# Editing a nanobody against an SseB N-terminal domain protein

The target is an SseB protein N-terminal domain-containing protein from Betaproteobacteria.

Target sequence: MMENEVFIPKNELEKKLLAAWEGSLSGDEFMHELMVSEVFMPIEDDEVMPGVQRSAHAQPLVLEAEDGVKVLAVFTSPDRAKPFLKDYPQYGGGLLTEFKWVLEKMGAGHGVALNPGCEVGFDMEPEMLSQLS

Starting nanobody, numbered sequentially: QVQLVESGGGLVQAGGTLKLSCAASGSISSFYFMAWYRQAPGKQRELVASIRIIGIITYADSVKGRFTISKDNAENTLYLRMNSLKPEDTAVYYCKAVEFGDGPFQQYWGQGTQVTVSS

Co-folded model of the target and the binder:
Amino acid sequence: MMENEVFIPKNELEKKLLAAWEGSLSGDEFMHELMVSEVFMPIEDDEVMPGVQRSAHAQPLVLEAEDGVKVLAVFTSPDRAKPFLKDYPQYGGGLLTEFKWVLEKMGAGHGVALNPGCEVGFDMEPEMLSQLS
Amino acid sequence: QVQLVESGGGLVQAGGTLKLSCAASGSISSFYFMAWYRQAPGKQRELVASIRIIGIITYADSVKGRFTISKDNAENTLYLRMNSLKPEDTAVYYCKAVEFGDGPFQQYWGQGTQVTVSS
Repeated sequence: MMENEVFIPKNELEKKLLAAWEGSLSGDEFMHELMVSEVFMPIEDDEVMPGVQRSAHAQPLVLEAEDGVKVLAVFTSPDRAKPFLKDYPQYGGGLLTEFKWVLEKMGAGHGVALNPGCEVGFDMEPEMLSQLS
Repeated sequence: QVQLVESGGGLVQAGGTLKLSCAASGSISSFYFMAWYRQAPGKQRELVASIRIIGIITYADSVKGRFTISKDNAENTLYLRMNSLKPEDTAVYYCKAVEFGDGPFQQYWGQGTQVTVSS
């Protein structure tokens, strides 16, 4: 038995992600589009007092894979993150930022999961990301 | 083409435990996404648990803390351990896999295995 679940894209990045899943866009082509796209990156809530600037030390949501690899969580939109963040209440907000900036600020040895918790997503291992620099 | 065959379903009393298996006819190490779905009579099919190739696991709220998804790459098998079963868990359980190949992603579904939880 086979059933095609419908991923209804809500923005341009999601249209390209679906195109990659359906085969009208290669994984390499999707990577290129992602590099020039905005993603939503959840940021840990700051308990610092009101009025204190905290942007220099933003704490993104980092997950741990079974093999111990640290994985940065990013999403194609805040709406895609909302169900996942139910398990991470300290991540009440985030940044809409260019994906290439995320890579520039990310530490070596991290992977990236786009849309963790969704069927339609895109995983990038650390060695794949190191080749993009 | 990869075939997926589920097993381990059956009739169990509420509070009981079952372990479902999904045996693949080929290597699962390259599967981008593997998951268990279920469909109860009169309801739409719903995601129960999933594991992505990078190792991130997700559960439906209704099964968190009771169900555990895992895979064994050496045995090419996906598992779902179900503890503290409830009548509401009664459904046909399906295995799904998504393979990232040379071209488009390939999707595979199993035939399903029935789980019935009596009160």

All structures and edit outcomes here are computed predictions, not measurements.

Step 1. Our model suggests that I54L+P104N hinders recognition of the target. In the parent, CDR2's Ile54 rests against target Val71 and Asp123, hydrogen-bonding to the latter through its backbone, while CDR3's Pro104 meets target Gly23. Leucine branches differently and asparagine frees the backbone, but the variant's placement is too uncertain to blame either.

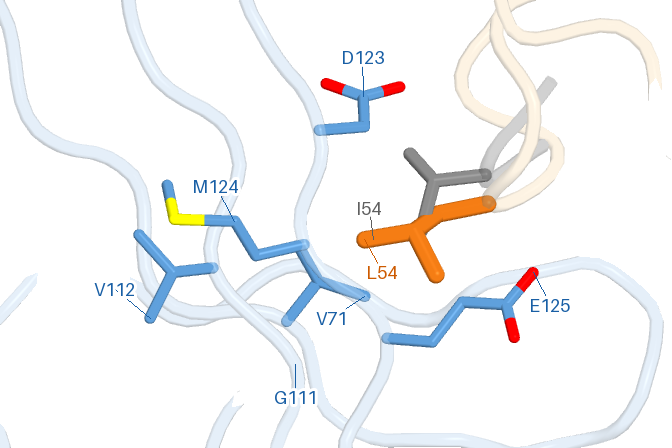
I54L near target Val71 and Asp123, with the old side chain gray, the new one orange and target residues blue. Dashes in these pictures mark polar contacts in a single prediction; only those that persist from model to model count as bonds in the text.

Step 2. Logged I54W+K96S+F105Y. Predicted affinity for the target: much worse. No reliable complex emerges. Tryptophan may crowd position 54, serine cannot keep CDR3 Lys96's salt bridge to target Glu119, and tyrosine adds a hydroxyl where CDR3's Phe105 lies against target Trp21.

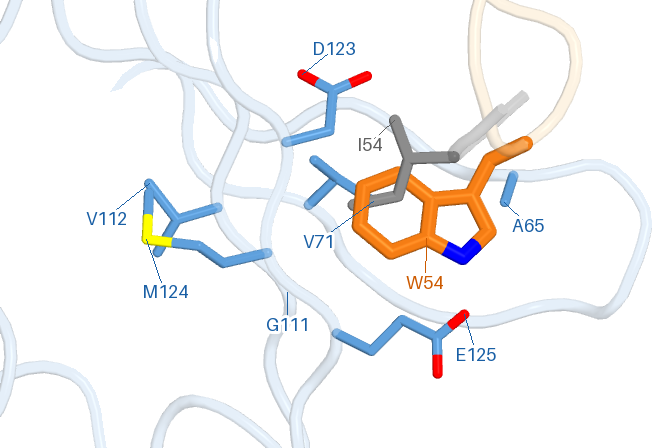
I54W with target Ala65, Val71 and Asp123.

Step 3. According to the structural model, I54E+I57W greatly decreases binding. Glutamate would bring negative charge beside target Asp123, and tryptophan adds bulk where CDR2's Ile57 only grazes target Glu66. Repulsion is plausible, though the new contacts are unresolved.

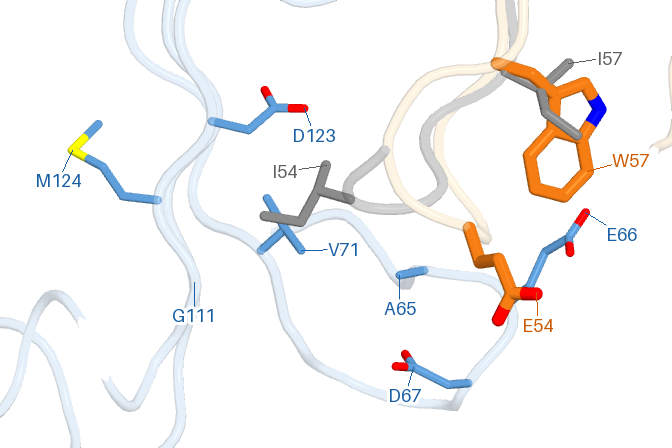
I54E+I57W laid onto the parent's pose, with target Glu66, Val71 and Asp123.

Step 4. Our model suggests that R52W+G55F severely hinders recognition. CDR2's Arg52 forms a salt bridge with target Asp123 and hydrogen-bonds to the target backbone at Leu114, Asn115 and Cys118, a network tryptophan cannot reproduce. Phenylalanine also replaces the flexible Gly55 near target Ala65 and Glu66. The variant finds no dependable position.

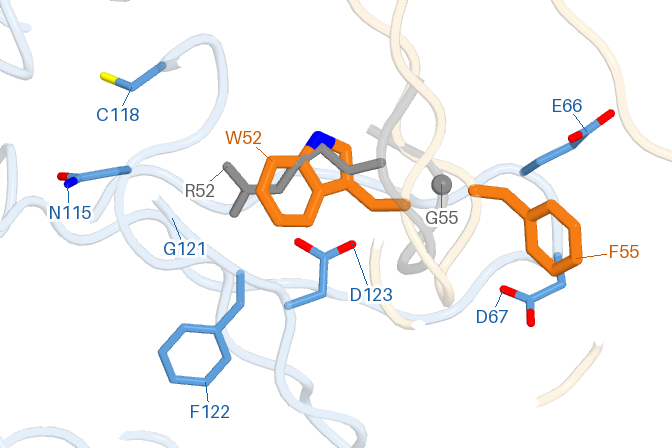
R52W+G55F with target Glu66, Asn115, Cys118 and Asp123.

Step 5. Logged Y32K+I54D. Predicted affinity: sharply reduced. CDR1's Tyr32 lies against target Trp21 and the Gly121–Asp123 stretch, hydrogen-bonding to its backbone. Lysine gives up that ring, while aspartate again puts an acid near target Asp123. The modelled complex is too uncertain to separate these effects.

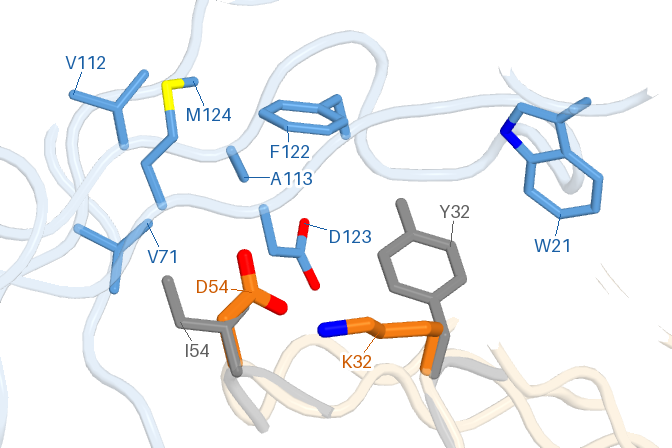
Y32K+I54D laid onto the parent's pose, with target Trp21, Phe122 and Asp123.

Step 6. According to the structural model, R52K+I53H+Q107R greatly decreases binding, leaving no trustworthy arrangement. Lysine keeps Arg52's charge but lacks its broad, hydrogen-bonding guanidinium group, so charge alone may be insufficient. However, histidine also alters CDR2 Ile53's contact with target Asp123, and arginine replaces CDR3's Gln107 at the fringe of target Trp21 and Glu119.

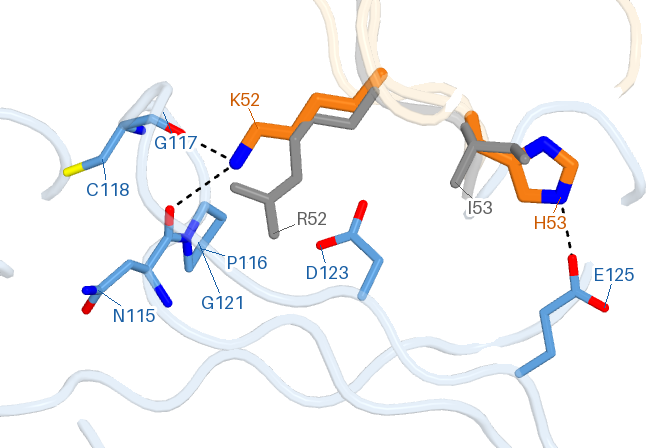
R52K+I53H with target Asn115, Cys118 and Asp123.

Step 7. Our model suggests that I54L+P104K hinders recognition. As in step 1, the variant cannot be placed reliably. Both carry leucine beside target Val71 and both lose the proline beside target Gly23, so the cause remains ambiguous.

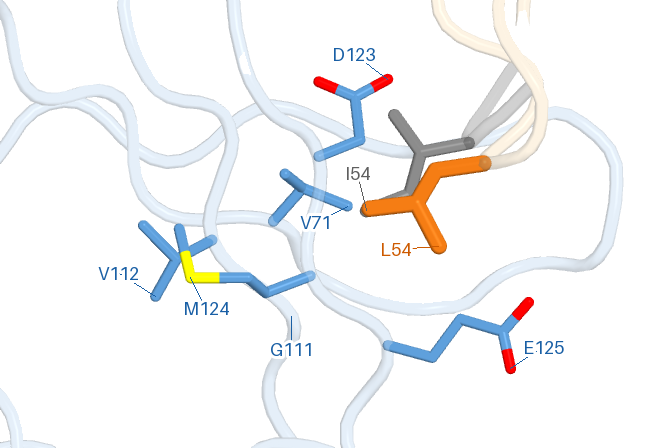
I54L with target Val71, Asp123 and Met124.

Step 8. Logged I56V+K96N+Q107Y. Predicted affinity: much worse. Valine shortens CDR2's Ile56, which leans on target Leu63, asparagine removes the charge paired with target Glu119, and tyrosine enlarges peripheral position 107. Without a credible complex, any could be responsible. The starting nanobody remains the parent.

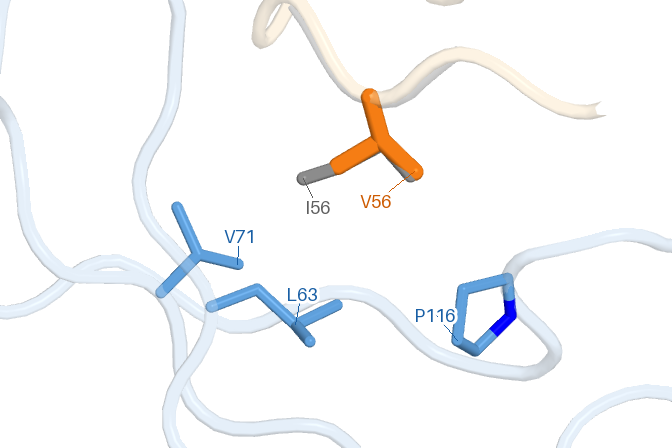
I56V laid onto the parent's pose, with target Leu63, Val71 and Pro116.

Step 9. According to the structural model, Y32Q+I54S+F100Y increases binding. Ser54 keeps the backbone hydrogen bond to target Asp123 and adds one from its side chain, as suits a small hydroxyl beside an acid. In CDR3, Phe100 only brushed target Gly27, whereas Tyr100 meets target Phe122 and hydrogen-bonds to Asp123's backbone. Gln32 gives up most of tyrosine's contacts, but the nanobody shifts, letting its Phe33 and Gln107 engage target Trp21. The edits share the credit, and this variant becomes the parent.

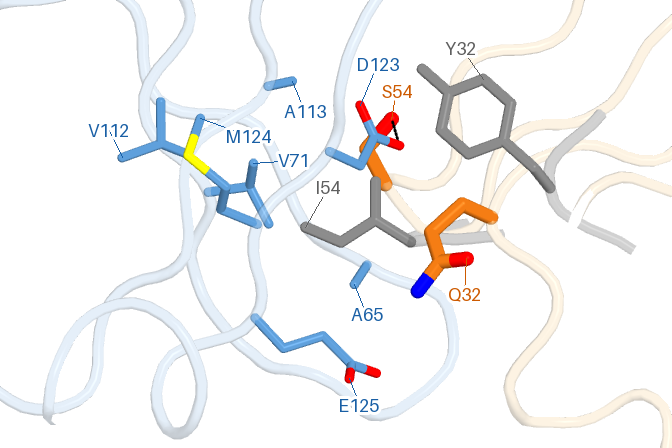
Y32Q+I54S with target Val71, Ala113 and Asp123.

Step 10. Our model suggests that G103Y+Q107M severely hinders recognition. CDR3's Gly103 shares a backbone hydrogen bond with target Gly27, which Tyr103 only skims. Met107 touches target Trp21 but loses glutamine's hydrogen bond to its backbone. These lost bonds probably outweigh the contacts gained by binder Gln32, Arg52 and Ser54.

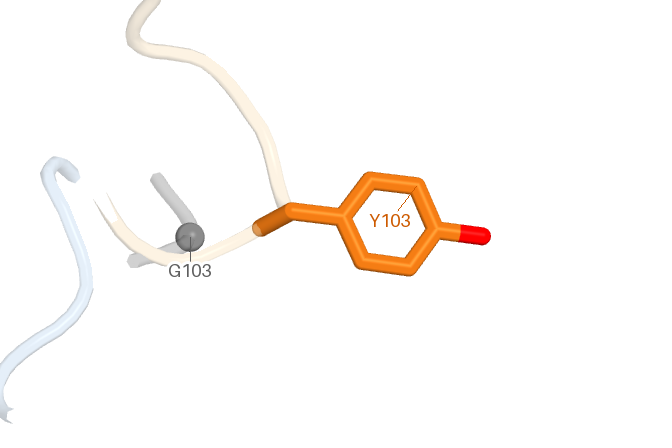
G103Y with the parent laid onto the new pose, and no target residue close enough to draw.

Step 11. Logged R52N+G55R. Predicted affinity: sharply reduced. Asn52 still hydrogen-bonds to target Asp123 but loses the salt bridge and the bonds to the Leu114–Cys118 loop. Arg55 reaches target Glu66 and the nanobody shifts, gaining some contacts while breaking those of its Phe33 with Trp21, Tyr37 with Glu119 and Ser54's backbone with Asp123. Arg52 appears to anchor the arrangement.

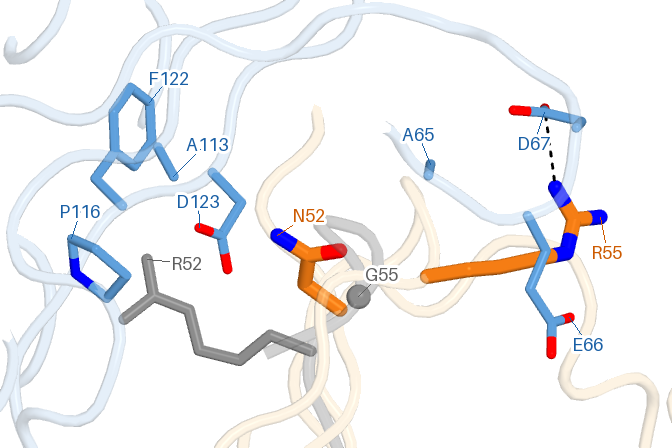
R52N+G55R with target Glu66, Pro116 and Asp123.

Step 12. According to the structural model, Y100F+D102L decreases binding. Lacking the hydroxyl, Phe100 loses the hydrogen bond to target Asp123 and moves from Phe122 to Gly27. CDR3's Asp102 had a backbone hydrogen bond with target Asp28, whereas Leu102 makes no lasting contact. A new bond from binder Gln32 to Asp123 apparently cannot compensate.

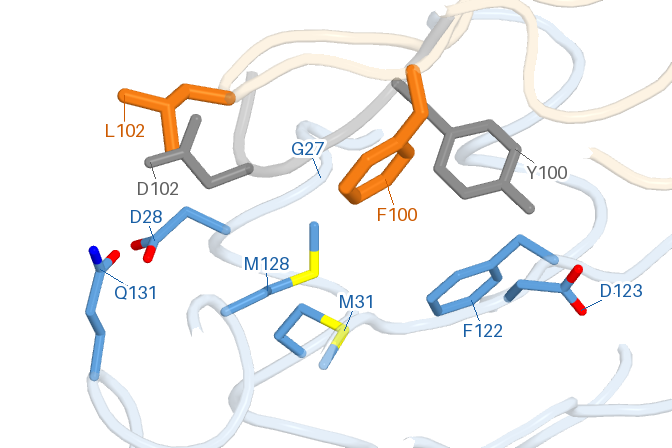
Y100F+D102L with target Gly27, Asp28, Phe122 and Asp123.

Step 13. Our model suggests that R52N+Y100M severely hinders recognition, and the variant's position is unresolved. Both edits remove groups that bond to target Asp123, the guanidinium of Arg52 and the hydroxyl of Tyr100, which may leave that strand poorly held.

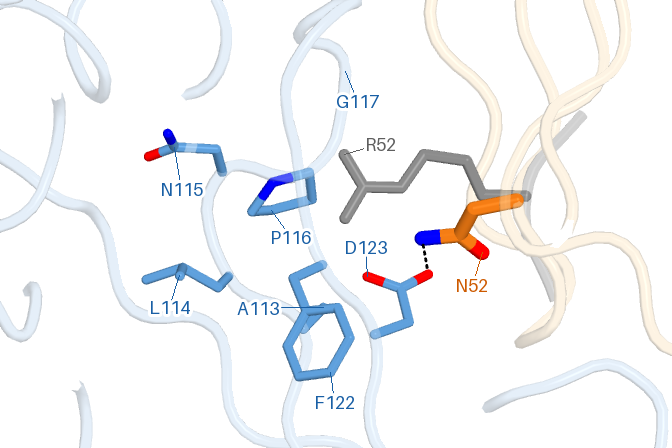
R52N with target Leu114, Asn115 and Asp123.

Step 14. Logged Y100L+D102N. Predicted affinity: worsened. Leu100 keeps the contact with target Phe122 but not the hydrogen bond to Asp123, and Asn102, despite resembling aspartate, loses hold of target Asp28. Binder Gln32 and Arg52 gain contacts, yet the outcome echoes step 12, suggesting that at least one lost bond matters. The step 9 design remains the parent.

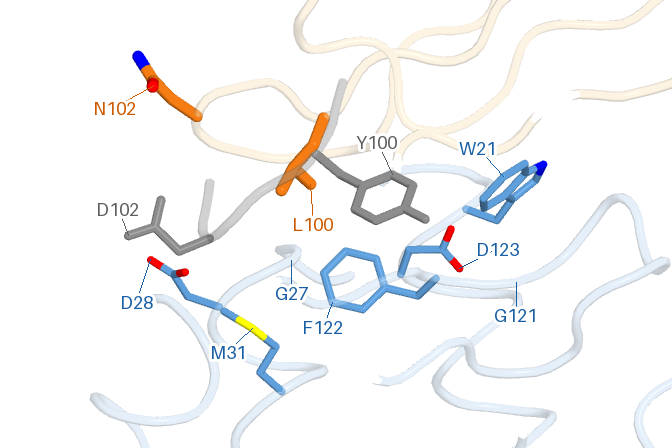
Y100L+D102N with target Asp28, Phe122 and Asp123.

Step 15. According to the structural model, T58S+P104Q greatly increases binding. CDR2's position 58 just grazes target Gly117 before and after. Gln104 settles against target Ser26, which proline hardly reached. Binder Gln32 also engages target Phe122 and Asp123, while Ile53 leaves target Glu125. Glutamine's length may suit this polar loop, but neither edit is isolated, and these modest changes do not fully explain so large a gain. Both edits carry forward.

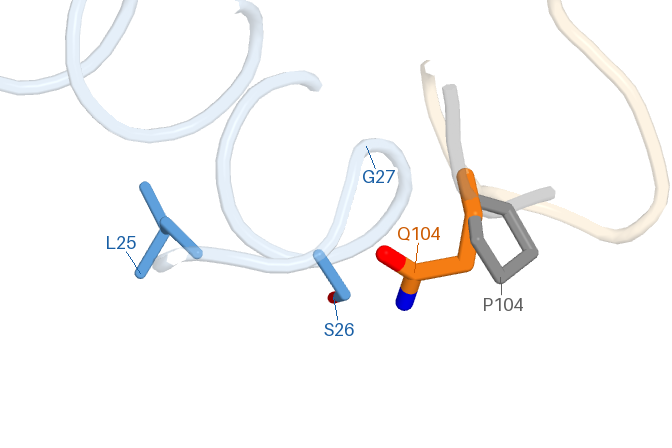
P104Q with target Leu25, Ser26 and Gly27.

Step 16. Our model suggests that F33I+G103N enhances recognition. Asn103 keeps glycine's backbone bond to target Gly27, and also nestles against Gly27 and Asp28 and hydrogen-bonds to their backbone. A compact amide seems to suit this helical spot better than step 10's tyrosine. CDR1's Ile33 retains target Trp21 but releases Glu119, which framework Tyr37 and Leu47 now press against. The pair prevails despite losing Lys96's salt bridge and Arg52's bond to target Cys118, and the variant becomes the parent.

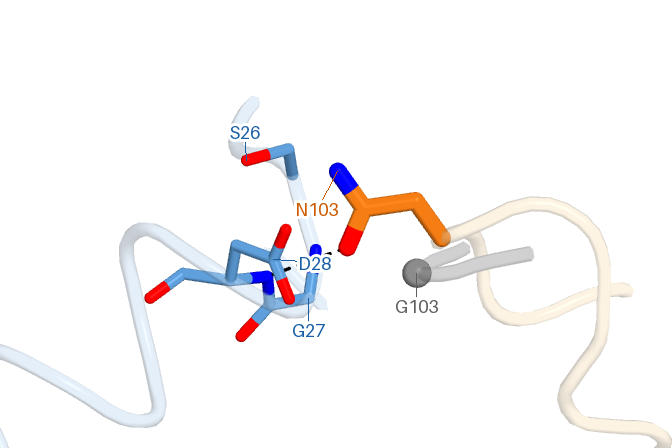
G103N with target Ser26, Gly27 and Asp28.

Step 17. Logged I56L+Y100F. Predicted affinity: worsened. Ile56 now touches target Leu63, Phe84 and Pro116, but Leu56 keeps only Leu63. Phe100 preserves tyrosine's current contacts with target Gly27 and Met128. The visible loss points to side-chain shape at position 56, although the missing hydroxyl may contribute.

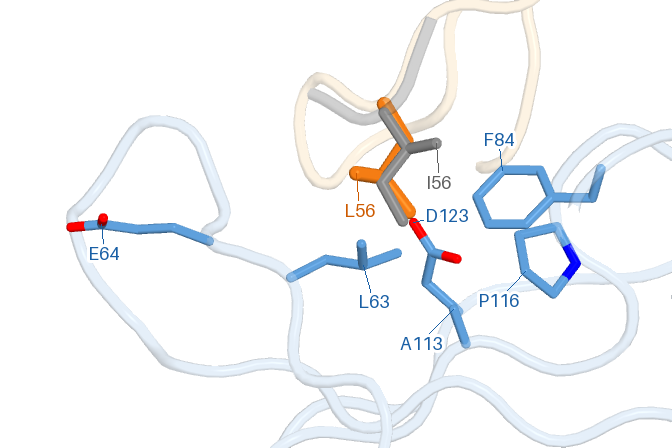
I56L with target Leu63, Phe84 and Pro116.

The best design is that of step 16, carrying Y32Q+F33I+I54S+T58S+F100Y+G103N+P104Q. It is predicted to bind far better than the starting nanobody, through a confidently modelled interface.

Final sequence: QVQLVESGGGLVQAGGTLKLSCAASGSISSFQIMAWYRQAPGKQRELVASIRISGIISYADSVKGRFTISKDNAENTLYLRMNSLKPEDTAVYYCKAVEYGDNQFQQYWGQGTQVTVSS

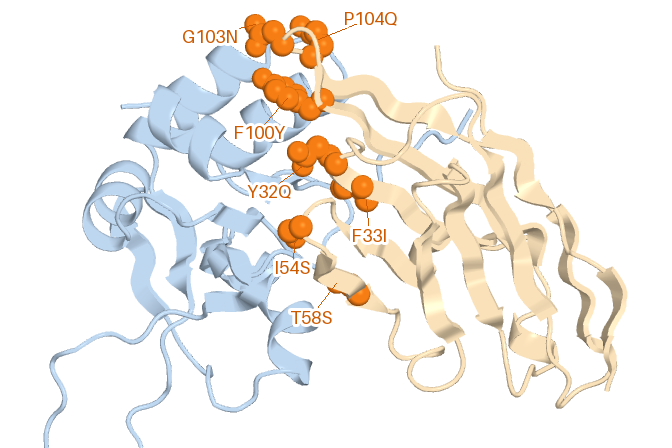
The final complex, with the target pale blue, the binder pale orange and side chains that differ from the start as orange spheres.

The predictions favor a binder centered on target Asp123. They favor arginine at binder position 52, pairing with that acid while bonding to the backbone of target Leu114 and Asn115, supported by a small hydroxyl at 54 and glutamine at 32. Around this polar core, binder Ile33, Val98 and Phe105 cover target Trp21, Gln107 bonds to its backbone, and Ile56 fits against target Leu63, Phe84 and Pro116. Along target Ser26–Asp28, the predictions favor tyrosine at 100, asparagine at 103 and glutamine at 104. Framework Asp61 and Lys64 add salt bridges to target Lys86 and Asp87.

Because edits always came in groups, these preferences are inferences. The predictions argue against replacing Arg52, Ile56, Tyr100 or Asp102, against acids or larger hydrophobic side chains at 54, and against bulk at 55 or an aromatic ring at 103.